Q: Let's take the two sequences first. The target is a Rha family transcriptional regulator, or possibly one domain of it, and the binder is a 79-residue minibinder.
Target sequence: MEDFLRAIHNAVKDAGASNIAEKMGLSHVSLLQRANPDNDAHKLTVNHLHQILQFTEDMRILEVLANRFGFDLVAKERPEATGMDRAMLSFSKEMAEVTLEVHKAMADGRICQIEKQAIRREIAEARVSLDQLEESVKVA
Starting binder sequence: SEEARRIRASTRRLHAQLEEKLKEYRALEEEEEEDEETGAAKDKERPREIYQRMVAAIQASQGIMAALFSNQARLNALQ

Predicted complex (target, then binder):
């Protein structure tokens, strides 16, 4: 808990407390009091935490929290948007790649580790193409 | 059985055909990248032609996949 509160404090100070407070609609003093791990009299709300994450973009806060619960923080990779028609075509192509690899592997009645790796590689490529389609929808 | 052997042989041919269409699609992607890098894409007729060929390759691939699934159902019925 203390390491989490310290990560929040450091994020606010590193990004510039006056700037962050302005974006949050708090006074400079109020933000520093709420982000101070040694101050029991002032509380940081969940909404304040969300705004601090949003405006600082300092993911050390989330990393500390995830690690306390036995998880690692992994950023999602987002491909660049393209035209909707292009994204749809690319996804259709990747689905055919997955279909081919899976069907070829099934032909032997067993799927060996080399085939499993090839299938997983094609699945990963298909996920990227689907993410690209999603990004393309956002900017359409 | 002889029927199962024929279906498996047809399936292997369909795998090769599908692989060929996907290879054709990737070759078209490479043509697009080269045209963009060299400026050849300024002629709007060529990007449209490349795109239409990509669509055709995907349509052919979809037909091949349908045939693969049909062959699999036939093999399953023989068990």
């Amino acid at each position: 808990m203390e390491d989490f509160l310290r990560a929040i404090h450091n994020a606010v100070k590193d990004a510039g407390a006056s700037n962050i407070a302005e974006k949050m609609g708090l006074s400079h003093v109020s933000l520093l009091q709420r982000a101070n791990p040694d101050n029991d009299a002032h509380k940081l709300t969940v909404n304040h935490l969300h705004q601090i994450l949003q405006f600082t973009e300092d993911m050390r806060i989330l990393e500390v929290l995830a690690n306390r619960f036995g998880f690692d923080l992994v950023a999602k990779e987002r491909p660049e948007a393209t035209g909707m028609d292009r994204a749809m075509l690319s996804f259709s192509k990747e689905m055919a790649e997955v279909t081919l690899e899976v069907h070829k592997a099934m032909a032997d009645g067993r799927i060996c580790q080399i085939e499993k790796q090839a299938i997983r590689r094609e699945i990963a490529e298909a996920r990227v193409s689907l993410d690209q389609l999603e990004e393309s929808v956002k900017v359409a | 059985s002889e029927e199962a052997r024929r279906i498996r042989a047809s399936t292997r041919r369909l795998h090769a055909q599908l692989e060929e269409k996907l290879k054709e699609y990737r070759a078209l992607e490479e043509e697009e990248e080269e045209d963009e890098e060299t400026g050849a894409a300024k002629d709007k007729e060529r990007p449209r032609e490349i795109y239409q060929r990509m669509v055709a390759a995907i349509q052919a691939s979809q037909g091949i996949m349908a045939a693969l699934f049909s062959n699999q159902a036939r093999l399953n019925a023989l068990q």
Where do the two meet?

A: On a helical stretch of the target running from Asp85 to Ala107. It is a mixed surface: Leu89, Ala96 and Leu100 are greasy, Arg86, Lys93 and Lys104 are positive, Asp85 and Glu97 are negative, and Thr99 and His103 are polar. The binder lays two helices on it. From helix 1, Leu18 and Leu22 reach Leu100, Tyr25 covers Leu89 and Lys93, and Glu32 pairs with Arg86. From helix 2, Tyr51, Met54, Val55 and Ile58 gather around Leu89, while Met65 and Phe69 sit near Thr99.

Q: And how is binding judged?

A: By computation alone. Each verdict rests on a score predicted for the interface, and the structures are models too, so whether any of these designs really binds is unknown.

Q: The first edit is Met65Glu, on helix 2. What does it do?

A: It is predicted to be advantageous, so it joins the working design. Met65 rests against the target's Ala96 and Thr99. Glu65 keeps both contacts and adds a hydrogen bond to Thr99. A likely reason is that a polar side chain suits the threonine better than methionine does.

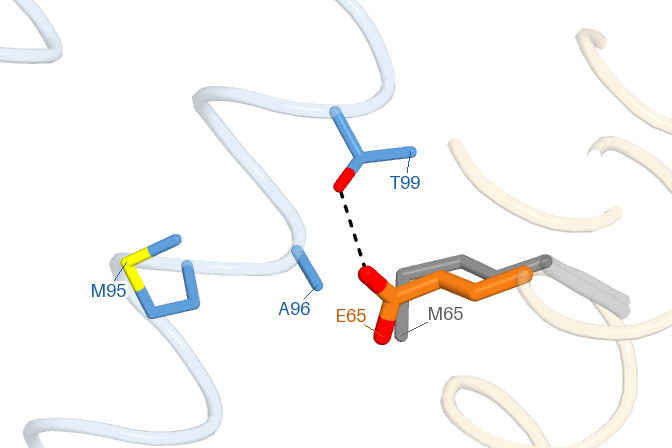
Met65Glu, with the old side chain in gray, the new one in orange and the target's Met95, Ala96 and Thr99 in blue. The close-ups each come from a single predicted structure, whose polar contacts are dashed; a bond that most other predictions lack is treated as absent in the text.

Q: The next round turns to helix 1, with His15Ile. Does losing the ring matter?

A: Predicted affinity increases, and Ile15 is carried forward. His15 touches the target's Leu100, His103 and Lys104; Ile15 keeps only the last two. Meanwhile the binder's Glu19, one turn along, gains a salt bridge with Lys104. That new pairing of opposite charges may be what outweighs the lost contact.

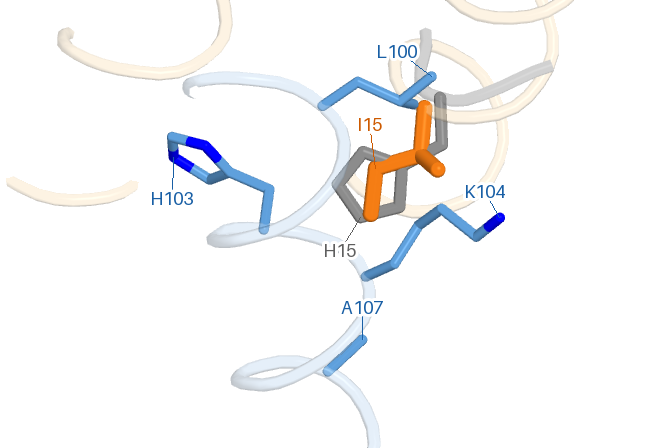
His15Ile beside the target's Leu100, His103, Lys104 and Ala107.

Q: Now Ala73Ile, near the end of helix 2. What happens with a larger greasy residue there?

A: The edit is predicted to be strongly damaging, and Ala73 stays. Ala73 has no lasting contact with the target, and the model cannot place the Ile73 variant reliably. The contacts therefore don't explain the drop.

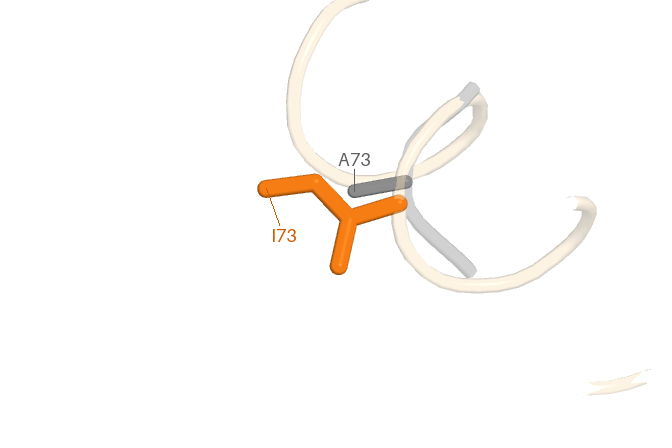
Ala73Ile, with the variant laid onto the earlier design's pose and no target residue close enough to be drawn.

Q: What about Tyr51Phe, at the start of helix 2? It removes only a hydroxyl group.

A: It is predicted to be tolerated, with affinity about unchanged, so the working design keeps Tyr51. The tyrosine hydrogen-bonds to the target's Asp85 and lies against Leu89. Phe51 loses that bond but touches Asp85, Arg86 and Leu89. The aromatic ring probably does most of the work here.

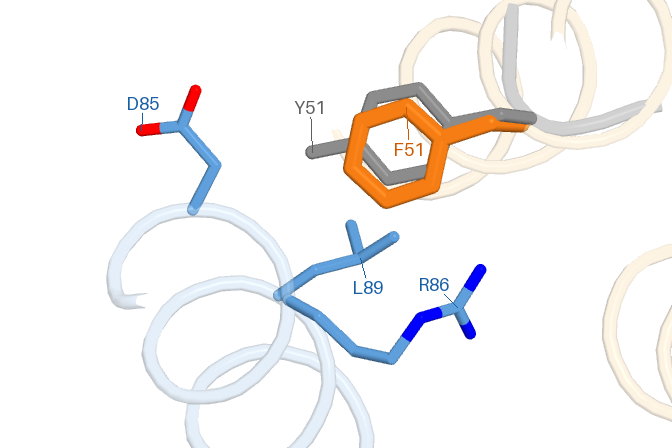
Tyr51Phe beside the target's Asp85, Arg86 and Leu89.

Q: Phe69His, further along helix 2, keeps a ring but makes it smaller and more polar. How does it fare?

A: Predicted affinity falls sharply, and the edit is dropped. In the working design Phe69 sits against the target's His103. With His69 the binder is modelled in a different pose, where this residue meets Met88 instead. Perhaps the more polar ring is a weaker anchor than phenylalanine, though the shift in pose makes a direct comparison difficult.

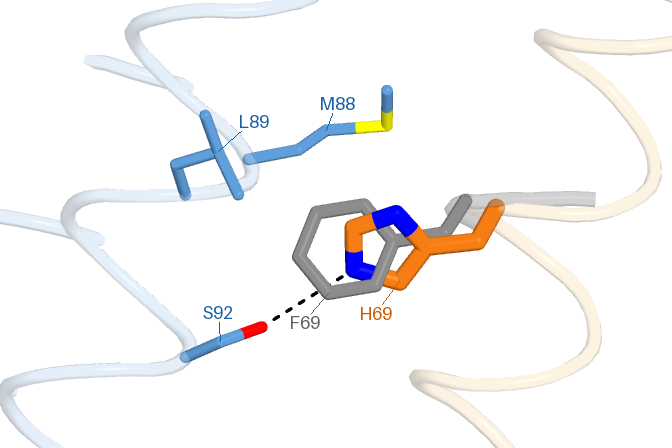
Phe69His, with the old binder laid onto the new pose and the target's Met88, Leu89 and Ser92 drawn.

Q: Gln62Leu is also on helix 2. Is a greasy side chain any use there?

A: No, it is predicted to be very harmful, and Gln62 remains. Gln62 only grazes the target's Ser92, and the leucine variant has no dependable modelled position. So little contact was at stake that the interface gives no clear reason for the size of the loss.

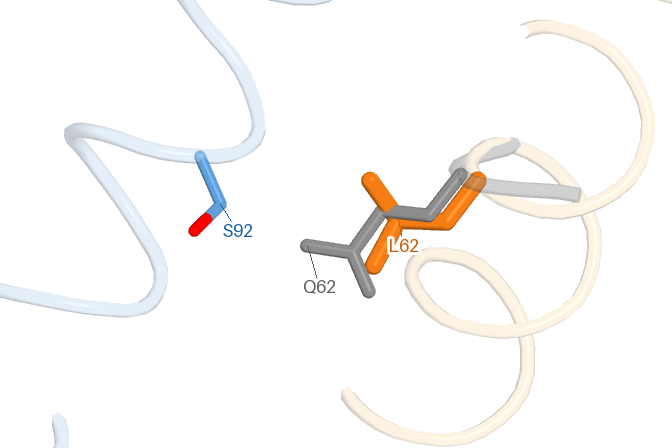
Gln62Leu, with the variant laid onto the earlier design's pose near the target's Ser92.

Q: The next round goes back to position 65 with Glu65Asp. The charge is the same and the side chain is shorter. Is that enough?

A: Predicted affinity drops by a wide margin, so Glu65 stays. It touches the target's Ala96 and Thr99 and hydrogen-bonds to Thr99, whereas the Asp65 variant cannot be placed with confidence. The shorter acid may not reach the threonine as well, which would mean that length matters here as well as polarity.

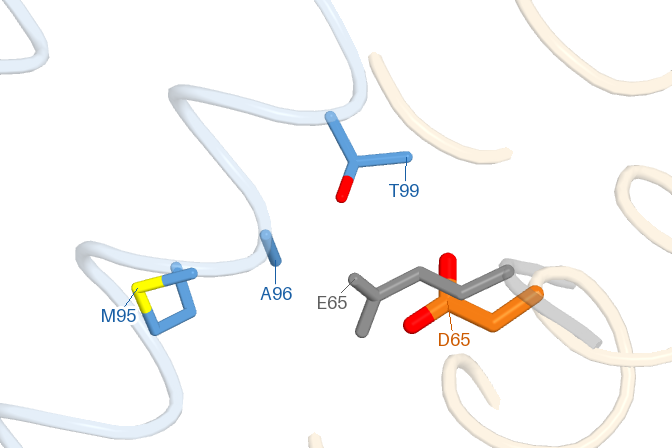
Glu65Asp, with the variant laid onto the earlier design's pose beside the target's Met95, Ala96 and Thr99.

Q: Here three edits come together: Glu32Asp on helix 1, with Tyr51Leu and Leu68Glu on helix 2. What is the verdict?

A: Together they are predicted to be severely damaging, and none is kept. In the working design Glu32 forms a salt bridge with the target's Arg86, Tyr51 bonds to Asp85 and covers Leu89, and Leu68 rests on His103. The triple variant has no trustworthy pose. All three contacts may have suffered, but the round cannot say which edit did the harm.

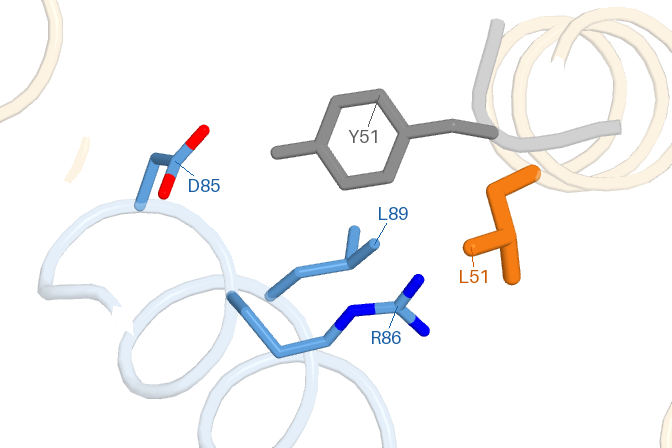
Tyr51Leu from the triple edit, laid onto the earlier design's pose beside the target's Asp85, Arg86 and Leu89.

Q: Tyr51Leu appears again, now with Arg12Lys and Gln17Met on helix 1. Does it do any better in this company?

A: This set is predicted to be harmful too, by a plain margin, and the working design is unchanged. Neither position 12 nor position 17 has a lasting target contact before or after. Leu51 loses the hydrogen bond to Asp85 and only brushes Arg86 and Leu89. Val55 also lets go of Leu89, while Leu18 gains Thr99. Losing the aromatic ring is the likeliest cause, but the edits were not separated.

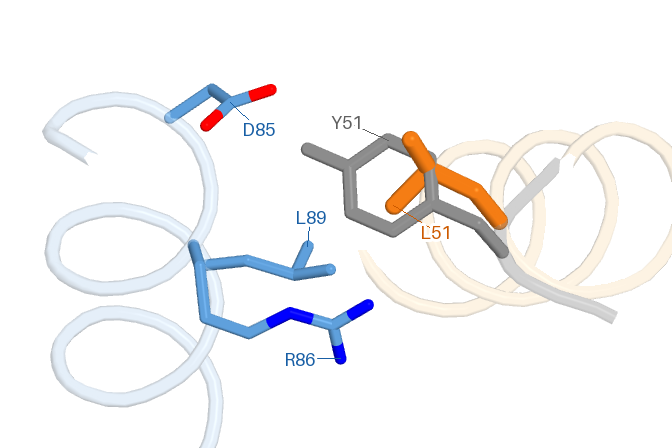
Tyr51Leu from the second triple edit, beside the target's Asp85, Arg86 and Leu89.

Q: Next is Glu19Gln on helix 1, with Tyr51Trp and Ile58Leu on helix 2. What does this trio do?

A: Predicted affinity decreases, and all three edits are set aside. Gln19 still touches the target's Leu100 but, having no charge, loses the salt bridge with Lys104. Trp51 gives up the hydrogen bond to Asp85 yet covers Asp85, Arg86 and Leu89. Leu58 keeps Leu89 and Lys93 and adds Ser92. The lost salt bridge is a plausible cause, but it can't be singled out from this round.

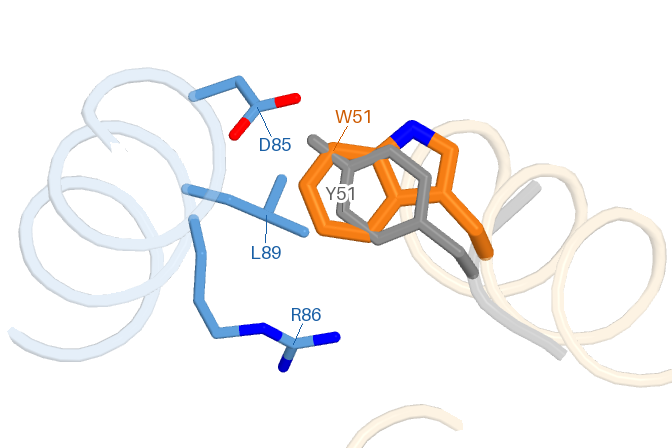
Tyr51Trp from the triple edit, beside the target's Asp85, Arg86 and Leu89.

Q: Leu22Lys puts a positive charge in the middle of helix 1. Can the site take it?

A: The edit is predicted to be damaging, and Leu22 stays. Leucine touches the target's Ala96, Glu97 and Leu100; Lys22 keeps the last two and loses Ala96. Elsewhere the binder's Glu29 gains a salt bridge with Lys93, which evidently doesn't make up the difference. A charged side chain is probably a poor swap for a greasy one between Ala96 and Leu100.

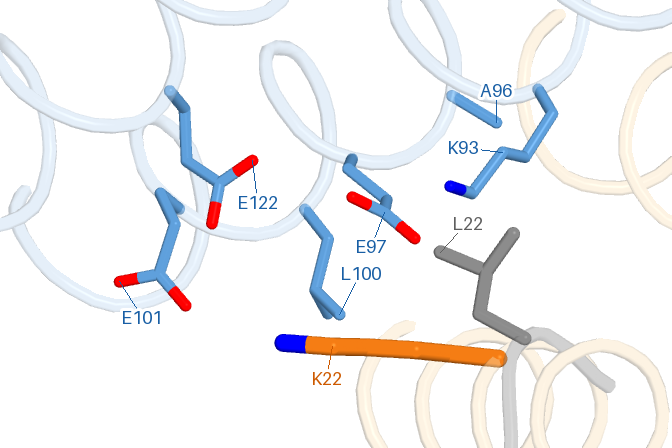
Leu22Lys beside the target's Lys93, Ala96, Glu97, Leu100, Glu101 and Glu122.

Q: Ala73Ile returns, this time with Lys42Gly in the loop and Ser61Ala on helix 2. Does the combination change anything?

A: Yes, the set is predicted to be advantageous, and all three edits enter the working design. The contacts don't show why: positions 42 and 73 have no lasting target contact before or after, and residue 61 only skims Ala96 either way. The benefit may come through the binder's own fold. Ala73Ile did badly alone, so its effect seems to depend on its companions, but no single edit can be credited.

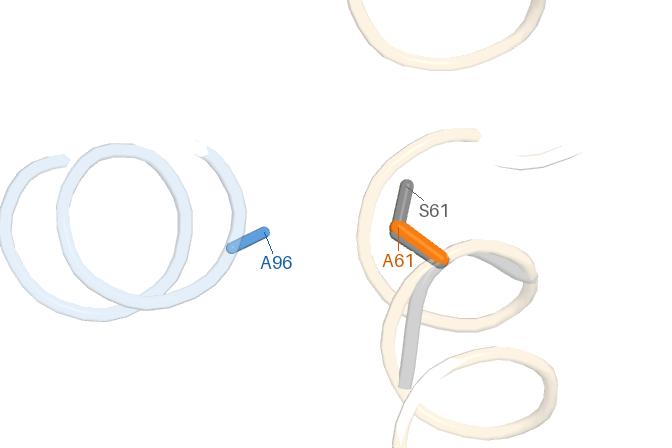
Ser61Ala from the triple edit, beside the target's Ala96.

Q: What follows from Leu18Phe and Arg26Lys on helix 1 combined with Glu65His on helix 2?

A: A large loss in predicted affinity, so the working design stands. Phe18 keeps the target's Leu100 and gains Ala96 and Thr99. Lys26 preserves the contact with Lys93 and the salt bridge with Glu97. His65, however, loses Ala96 and the hydrogen bond to Thr99, keeping only a looser contact with that threonine. That loss is the clearest suspect, though the bulkier Phe18 could also be at fault.

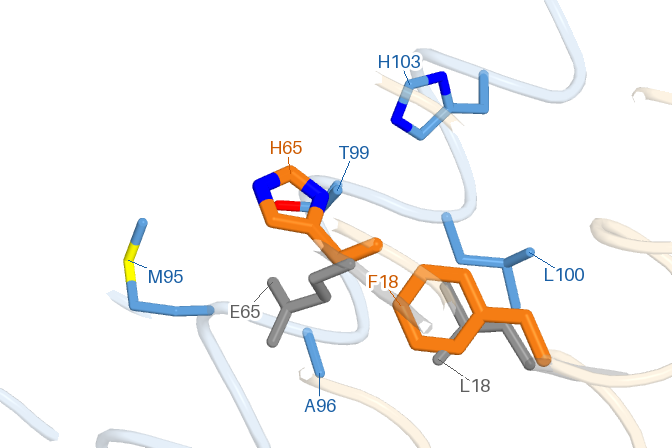
Leu18Phe and Glu65His beside the target's Met95, Ala96, Thr99, Leu100 and His103.

Q: Ala56Pro places a proline within helix 2. What does that do?

A: It is predicted to be harmful, and Ala56 is retained. Neither residue has a lasting contact with the target. Nearby, Tyr51 swaps its hydrogen bond to Asp85 for simple contact with the same residue. Proline generally disrupts helices, so the likely problem is the support behind the interface.

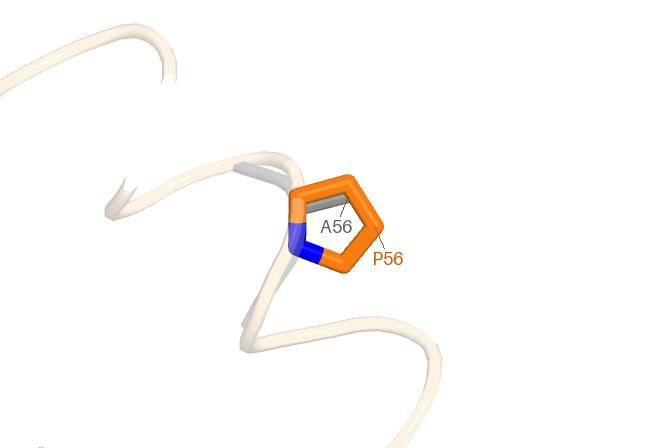
Ala56Pro, with no target residue close enough to be drawn.

Q: Tyr51Trp is now tried alone. How does the larger ring do?

A: It is predicted to be harmless, leaving affinity about level, and Tyr51 stays in place. Trp51 loses the hydrogen bond to the target's Asp85 but lies against Asp85, Arg86 and Leu89. Its broad aromatic surface probably compensates. This also makes tryptophan a less likely culprit in the earlier trio, although the working design has changed since then.

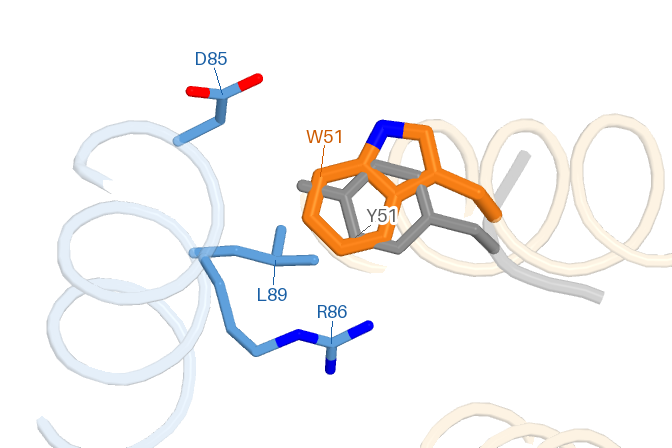
Tyr51Trp as a single edit, beside the target's Asp85, Arg86 and Leu89.

Q: Gln72Met replaces a polar side chain with a greasy one near the end of helix 2. What is the effect?

A: Predicted affinity falls steeply, and Gln72 is kept. Gln72 makes only slight contact with the target's His103 and Met106. The methionine variant is modelled in a different pose, with Met72 against Met84 and Met88. A greasy side chain may favor those greasy neighbors over the intended site.

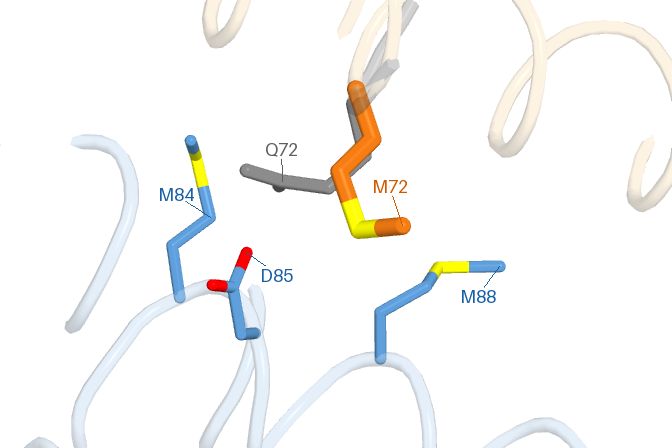
Gln72Met, with the old binder laid onto the new pose and the target's Met84, Asp85 and Met88 drawn.

Q: Met54Gln goes the other way, from greasy to polar. Does helix 2 accept it?

A: It does: the edit is predicted to be tolerated, with no real gain or loss, so Met54 remains. Methionine touches the target's Leu89, while Gln54 gives that up for a hydrogen bond to Arg86. The two interactions seem to be worth about the same here.

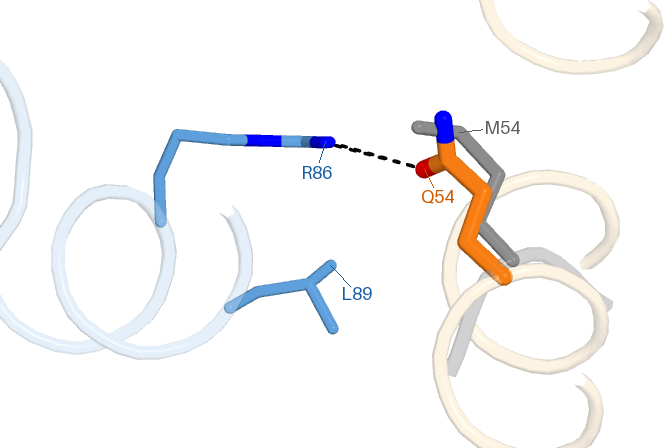
Met54Gln beside the target's Arg86 and Leu89.

Q: And Leu22Phe, which keeps position 22 greasy but makes it bulkier?

A: This edit is predicted to be highly damaging, so Leu22 stays. Phe22 holds on to the target's Ala96, Glu97 and Leu100 and even adds Lys93, and Tyr51 now hydrogen-bonds to the backbone of Asp85. More contacts have not meant a better prediction. The ring may simply be too large for the space leucine fills.

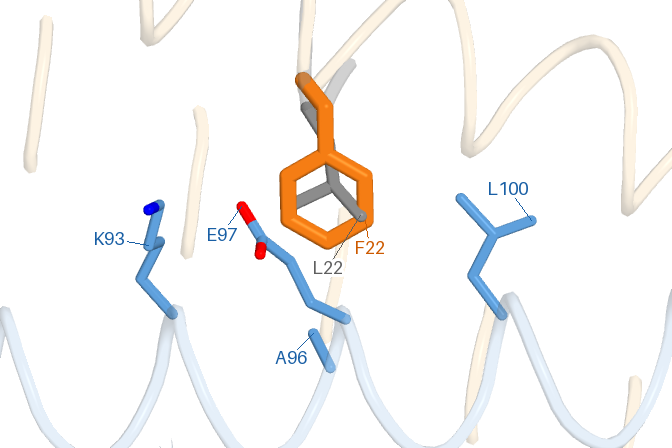
Leu22Phe beside the target's Lys93, Ala96, Glu97 and Leu100.

Q: Which design comes out best overall?

A: The one carrying Met65Glu, His15Ile, Lys42Gly, Ser61Ala and Ala73Ile. It is predicted to bind far better than the starting design, and its modelled interface is a confident one.
Best binder sequence: SEEARRIRASTRRLIAQLEEKLKEYRALEEEEEEDEETGAAGDKERPREIYQRMVAAIQAAQGIEAALFSNQIRLNALQ

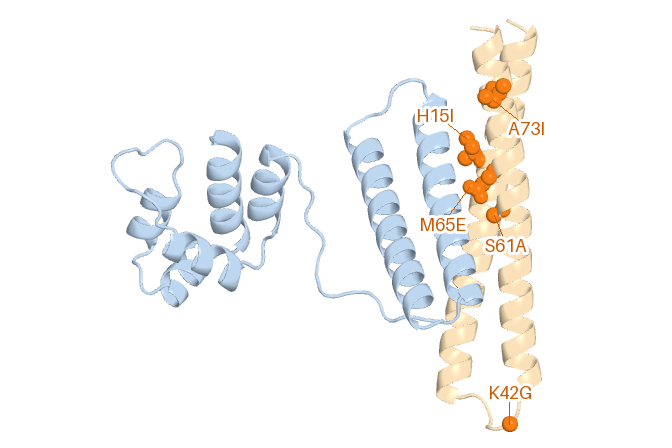
The whole complex, with the target in pale blue, the binder in pale orange and the side chains that differ from the start shown as orange spheres.

Q: So what does this target want from a binder?

A: The predictions favor two helices that match its mix of greasy and charged patches. On helix 1, position 22 wants leucine: lysine and the bulkier phenylalanine both lose. Leu18 lies on Leu100, and its phenylalanine version was tried only within a losing set. Acids at 19 and 32 pair with Lys104 and Arg86, and Arg26 pairs with Glu97. Those charges look worth keeping, though none was tested alone. Isoleucine is preferred to histidine at 15.

On helix 2, position 51 wants an aromatic ring over Leu89 and Arg86. Tyrosine, phenylalanine and tryptophan score about alike, while leucine appeared only in losing sets. Position 54 accepts methionine or glutamine. Position 65 favors glutamate, which bonds to Thr99; aspartate fails, and histidine was part of a losing set. Phe69 is best left alone.

Q: And what should be avoided?

A: Greasy replacements for Gln62 and Gln72, and a proline at 56. Position 73 calls for caution, since isoleucine lost alone and was favored only alongside Lys42Gly and Ser61Ala. Above all, the predictions don't favor adding contact for its own sake: Phe22 touches more of the target than Leu22 and still does far worse.